# Reshaping a nanobody against a cyanobacterial plasmid stabilization protein

An exposed leucine sits in the middle of a helical surface on the target, a plasmid stabilization system protein from Cyanobacteriota. Other nonpolar side chains surround it, and an asparagine and a glutamate lie close by. The starting binder, a nanobody, covered this patch mainly with its CDR2 loop.

Target sequence: MNYRLIIKDRATQDLRLLANYILVNGNSDVAVKFLNAAEMTFVQLQKTPGMGKVTQLVVSSLGKIRQWRIKDFQDYLIFYRIEDTTVEILRVFHGARDIADVLSELDEEL

Starting nanobody: QVQLVESGGGSVQPGGSLRLSCVVSGYLSSFRRMGWFRQVPGKGLEWVSGIVIRFEFEYYADSVKGRFTISQDNAKNTVYLQMNSLKPEDTAMYYCAADKYLYGPLPDYDYWGKGTQVTVSS

All structures and binding outcomes here were predicted by computation, and none was measured. Residues are numbered sequentially along each chain, not by an antibody scheme.

At the start, binder Val52, Phe55 and Phe57 converged on that leucine, target Leu35. Binder Arg32 and Arg54 formed salt bridges with target Glu39, while binder Tyr59 rested against target Ser28 and Val32. Each step changed the best design so far, called the incumbent.

## Step 1: L102P

L102P, applied to the starting nanobody, yielded a binder predicted to be equivalent. In CDR3, Leu102 had only grazed target Asn36 and Glu39, and proline grazed Asn36 alone. Little contact was at stake, and the starting design remained the incumbent.

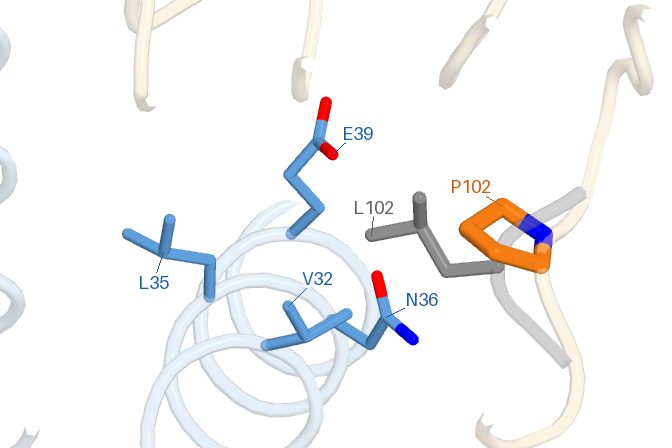
L102P is shown with the old side chain in gray, the new one in orange, and target Val32, Leu35, Asn36 and Glu39 in blue. These views use one predicted model apiece and draw its polar contacts as dashes; a bond that most other predictions lack is treated as absent in the text.

## Step 2: P105G

With P105G in place, the nanobody was predicted to bind more tightly. Pro105 in CDR3 had made no lasting contact, whereas glycine formed a backbone hydrogen bond to target Asn36. Removing the proline ring frees the backbone, which may have let the loop reach this partner. The change was carried forward.

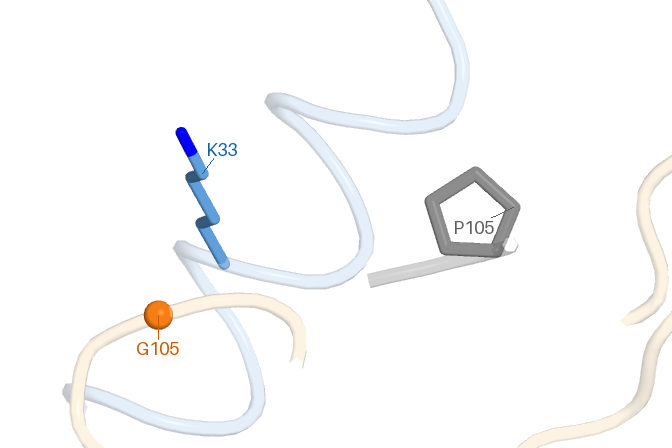
P105G is shown near target Lys33, with the old binder laid onto the new pose.

## Step 3: F55Y

Predicted binding by the F55Y variant trailed that of the incumbent. Binder Phe55 had nestled among target Thr12, Leu15, Arg16, Leu35 and Glu39. Tyrosine added a hydrogen bond to Glu39 but lost the packing and backbone hydrogen bond with Arg16. Binder Val52 also parted from target Val32, and binder Leu102 from target Glu39 and Met40. These losses may have outweighed the new bond, and phenylalanine stayed.

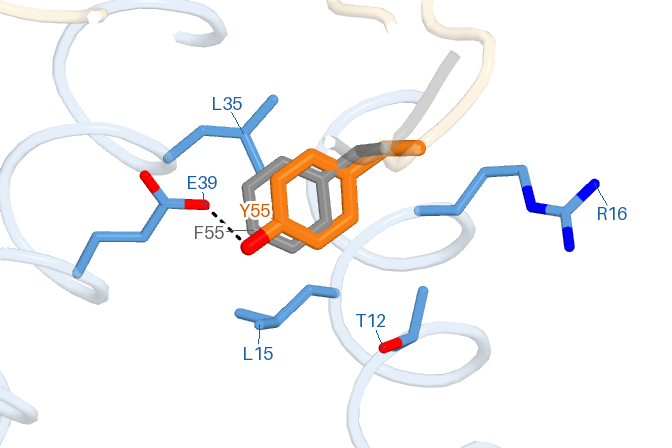
F55Y is shown among target Thr12, Leu15, Arg16, Leu35 and Glu39.

## Step 4: F55I

The sequence containing F55I was predicted to bind far more loosely. No reliable bound arrangement emerged, so new contacts could not be read. Isoleucine is hydrophobic, but its shorter, branched shape may not have covered the same surface as the ring.

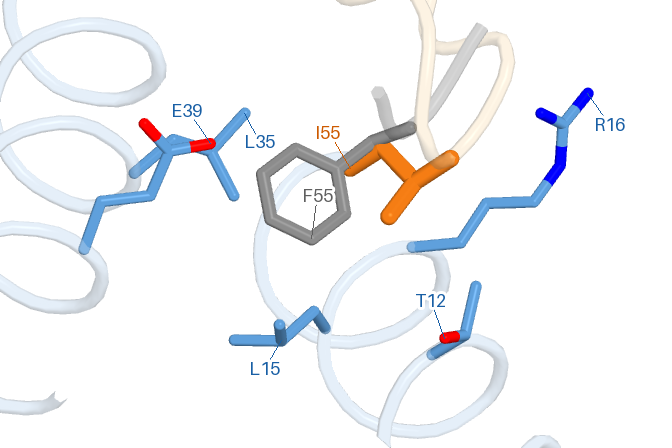
F55I appears with target Thr12, Leu15, Arg16, Leu35 and Glu39.

## Step 5: F55Q

F55Q sharply lowered predicted affinity. Again the nanobody could not be placed with confidence. A flexible, polar amide was probably a poor substitute for a ring lying against target Leu15 and Leu35.

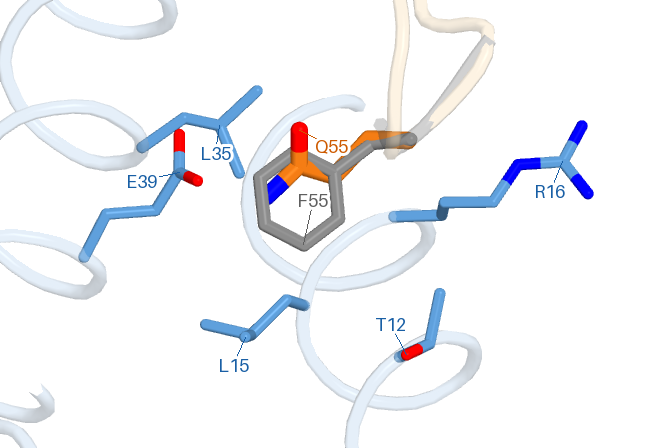
F55Q is laid onto the earlier design's pose, beside target Thr12, Leu15, Leu35 and Glu39.

## Step 6: V52Y

For V52Y, the computed verdict was an improved binder. Tyrosine kept this CDR2 position against target Val32 and Leu35 and added a hydrogen bond to Asn36. The gain came although binder Arg54 lost its salt bridge to target Glu39, and binder Phe55 its backbone bond to target Arg16. A ring tipped with a hydroxyl seems well suited to this boundary between nonpolar and polar surface. The variant became the incumbent, carrying P105G/V52Y.

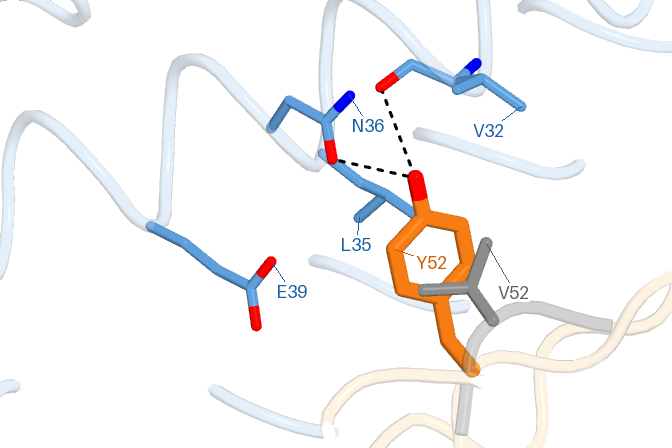
V52Y is shown against target Val32, Leu35, Asn36 and Glu39.

## Step 7: R54Y

R54Y, applied to the new incumbent, yielded a looser binder in the prediction. Binder Arg54 had leaned on target Ile7. Tyrosine kept that contact, hydrogen-bonded to the Ile7 backbone and reached target Thr12. These added contacts do not explain the decline, and arginine was retained.

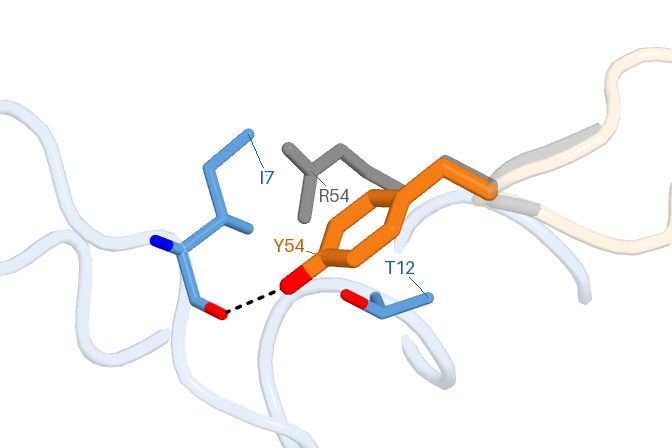
R54Y is shown beside target Ile7 and Thr12.

## Step 8: Y52V/E56L

Once Y52V/E56L was introduced, the nanobody was expected to bind more loosely. Valine still touched target Leu35 but gave up Val32 and the hydrogen bond to Asn36. Binder position 56 merely brushed target Arg16 before and after, and the salt bridge to target Glu39 passed from binder Arg32 to Arg54. Undoing step 6 plausibly contributed, though E56L was never tested alone. Neither change was kept.

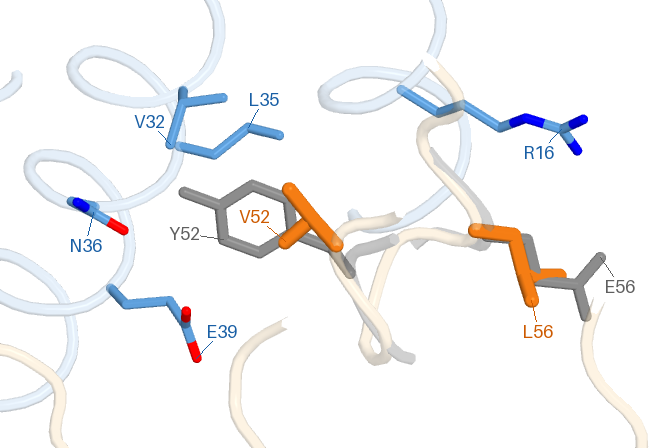
Y52V/E56L appears with target Arg16, Val32, Leu35, Asn36 and Glu39.

## Step 9: Y103D

Modelled binding by the Y103D variant resembled that of the incumbent. Tyr103 in CDR3 had no stable partner, and aspartate only skimmed target Val43 and Lys47. The new charge was apparently too peripheral to matter, and the incumbent stood.

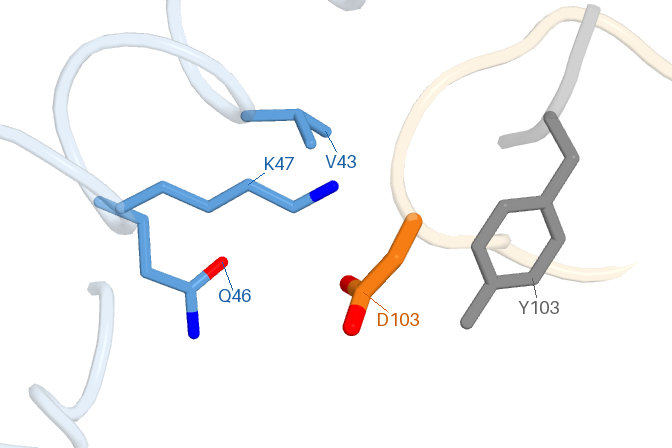
Y103D is shown near target Val43, Gln46 and Lys47, with the old binder laid onto the new pose.

## Step 10: F55I

The sequence containing F55I, now alongside binder Tyr52, was predicted to bind more loosely. This time isoleucine had a defined place, retaining target Thr12, Leu15 and Leu35, gaining Arg16 and losing Glu39. The penalty was milder than in step 4, perhaps because Tyr52 helped anchor the loop.

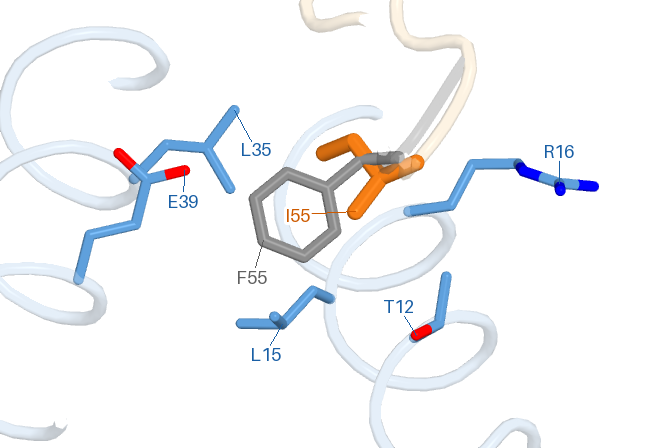
F55I is shown among target Thr12, Leu15, Arg16, Leu35 and Glu39.

## Step 11: F57R

F57R greatly lowered computed affinity. In CDR2, Phe57 had lain across target Ala19, Asn20, Leu23, Ala31 and Leu35, whereas the arginine variant gave no trustworthy complex. Burying a charge on this largely nonpolar surface would probably be costly.

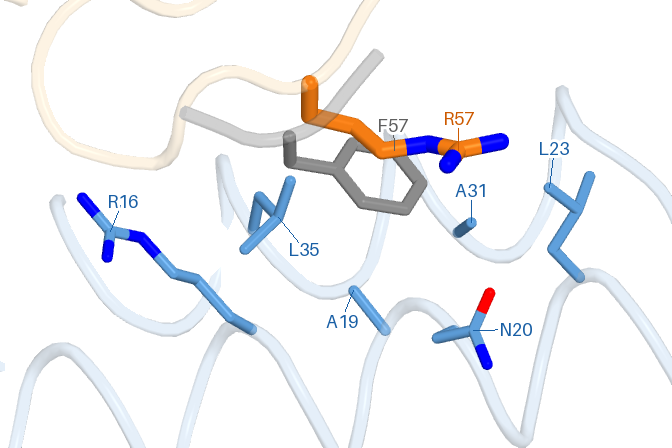
F57R appears with target Ala19, Asn20, Leu23, Ala31 and Leu35.

## Step 12: F57S

For F57S, the predicted verdict was a severely impaired binder. Its position on the target was uncertain. Small alanine side chains on the target leave room for a bulky partner, and serine presumably could not fill the space vacated by the ring.

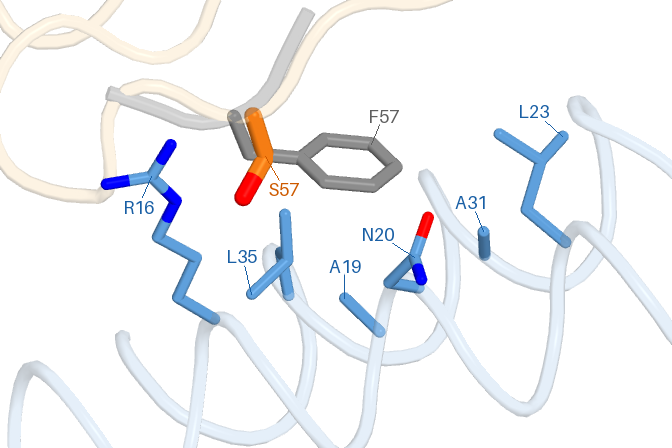
F57S is shown beside target Ala19, Asn20, Leu23, Ala31 and Leu35.

## Step 13: Y59R

Y59R yielded a binder predicted to be far looser. Like the tyrosine at this CDR2 position, arginine lay against target Val32, and it added a hydrogen bond to Ser28 and a salt bridge to Asp29. The contacts do not account for so large a loss, though exposed polar bonds often gain little because they replace bonds to water.

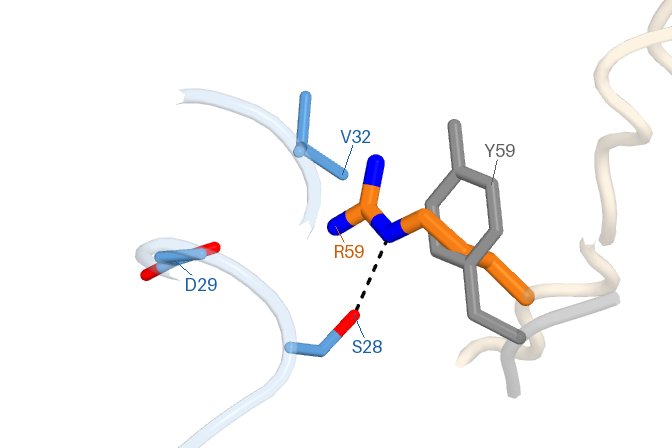
Y59R is shown with target Ser28, Asp29 and Val32.

## Step 14: F57D

With F57D in place, the nanobody was expected to bind much more loosely. No dependable arrangement replaced the ring's fit against target Leu23, Leu35 and their neighbours. Positive, neutral polar and negative replacements had all fared badly, suggesting a need for nonpolar bulk.

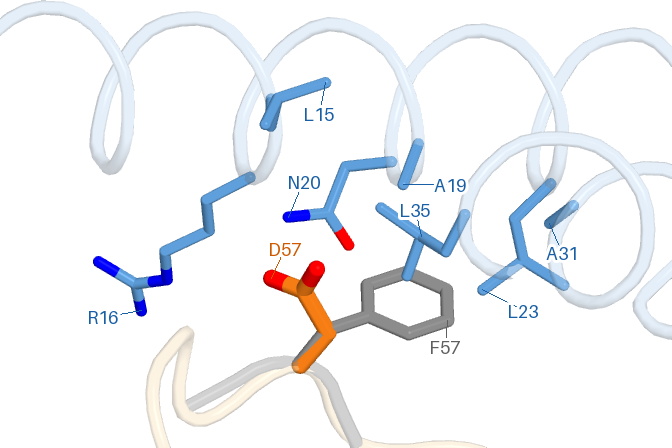
F57D is laid onto the earlier design's pose, near target Ala19, Asn20, Leu23, Ala31 and Leu35.

## Step 15: F55Q

Predicted binding by the F55Q variant, this time with binder Tyr52 present, fell behind that of the incumbent. Glutamine hydrogen-bonded to target Glu39 but surrendered the ring's packing against Thr12, Leu15, Leu35 and Glu39. Binder Arg54 also left target Ile7. The polar bond apparently could not repay those losses.

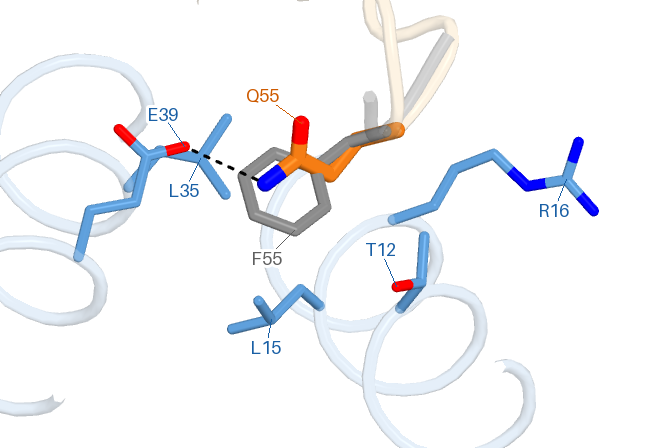
F55Q appears among target Thr12, Leu15, Arg16, Leu35 and Glu39.

## Step 16: F55L

The sequence containing F55L bound far more loosely in the prediction. Leucine preserved contact with target Thr12, Leu15 and Leu35 but not Glu39. Hydrophobicity alone therefore seemed insufficient, although the contacts leave unexplained why leucine fared worse than isoleucine or glutamine on the same incumbent.

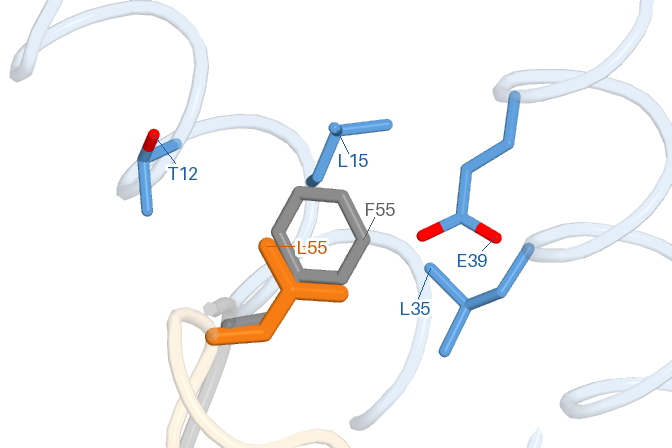
F55L is shown with target Thr12, Leu15, Leu35 and Glu39.

## Step 17: R32L/Y59T

R32L/Y59T steeply lowered predicted affinity and left no credible bound structure. In CDR1, Arg32 had hydrogen-bonded to target Asn36 and paired with Glu39, neither of which a leucine side chain can do. Threonine removed the binder ring that had covered target Val32. Either change, or both, could have been responsible, and the incumbent from step 6 remained.

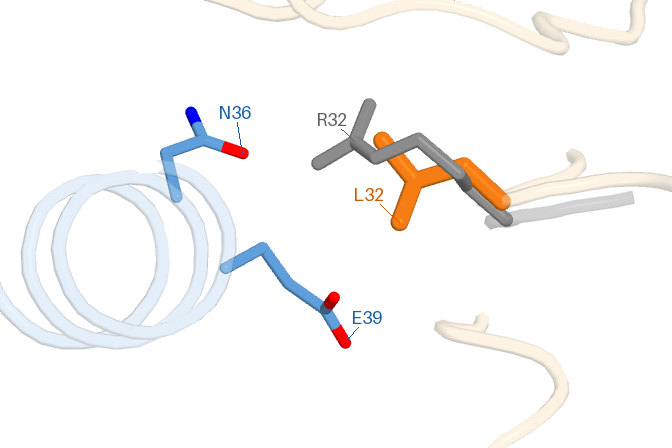
R32L is shown beside target Asn36 and Glu39.

## Step 18: F55Y/L106A

For F55Y/L106A, the computed verdict was an improved binder. Tyr55 kept the ring's contacts with target Thr12, Leu15, Leu35 and Glu39, reached Arg16 and hydrogen-bonded to Glu39. Position 106 in CDR3 made no persistent contact as leucine or alanine. F55Y alone had lost ground in step 3, so the difference could reflect the presence of binder Tyr52, an indirect effect of Ala106, or both. The pair was kept, with neither change earning sole credit.

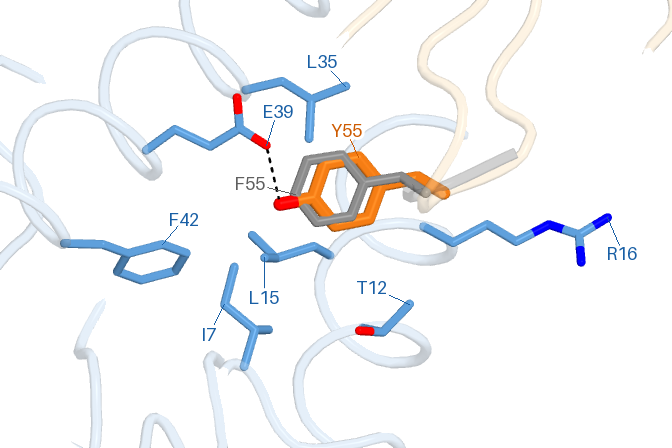
F55Y appears with target Ile7, Thr12, Leu15, Arg16, Leu35, Glu39 and Phe42.

## The resulting design

The best design carried V52Y/F55Y/P105G/L106A. It was predicted to bind far more tightly than the starting nanobody, through a confidently modelled interface.

Final nanobody: QVQLVESGGGSVQPGGSLRLSCVVSGYLSSFRRMGWFRQVPGKGLEWVSGIYIRYEFEYYADSVKGRFTISQDNAKNTVYLQMNSLKPEDTAMYYCAADKYLYGGAPDYDYWGKGTQVTVSS

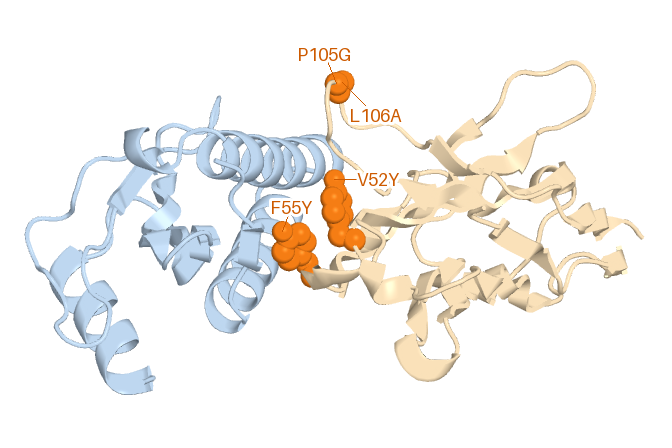
The final complex shows the target in pale blue and the binder in pale orange, with side chains that differ from the start as orange spheres.

## What this target wants from a binder

The predictions favor aromatic CDR2 side chains gathered around target Leu35. Binder position 57 suits phenylalanine, and position 52 suits a tyrosine that both packs and bonds to target Asn36. Position 55 prefers a ring, with tyrosine favored only in the company of Tyr52 and Ala106.

Around this core, they favor keeping binder Arg32 against target Asn36 and Glu39, binder Arg54 against target Ile7, and binder Tyr59 against target Val32, although Arg32 was never changed alone. Binder Glu56 paired with target Arg16 in the final model. In CDR3, glycine was preferred to proline at 105, while 102 and 103 tolerated the changes tried.

The predictions argue against polar or charged residues at 57, aliphatic residues or glutamine at 55, tyrosine at 54 and arginine at 59. An added hydrogen bond or salt bridge was no guarantee of better predicted binding, especially when it cost an aromatic ring.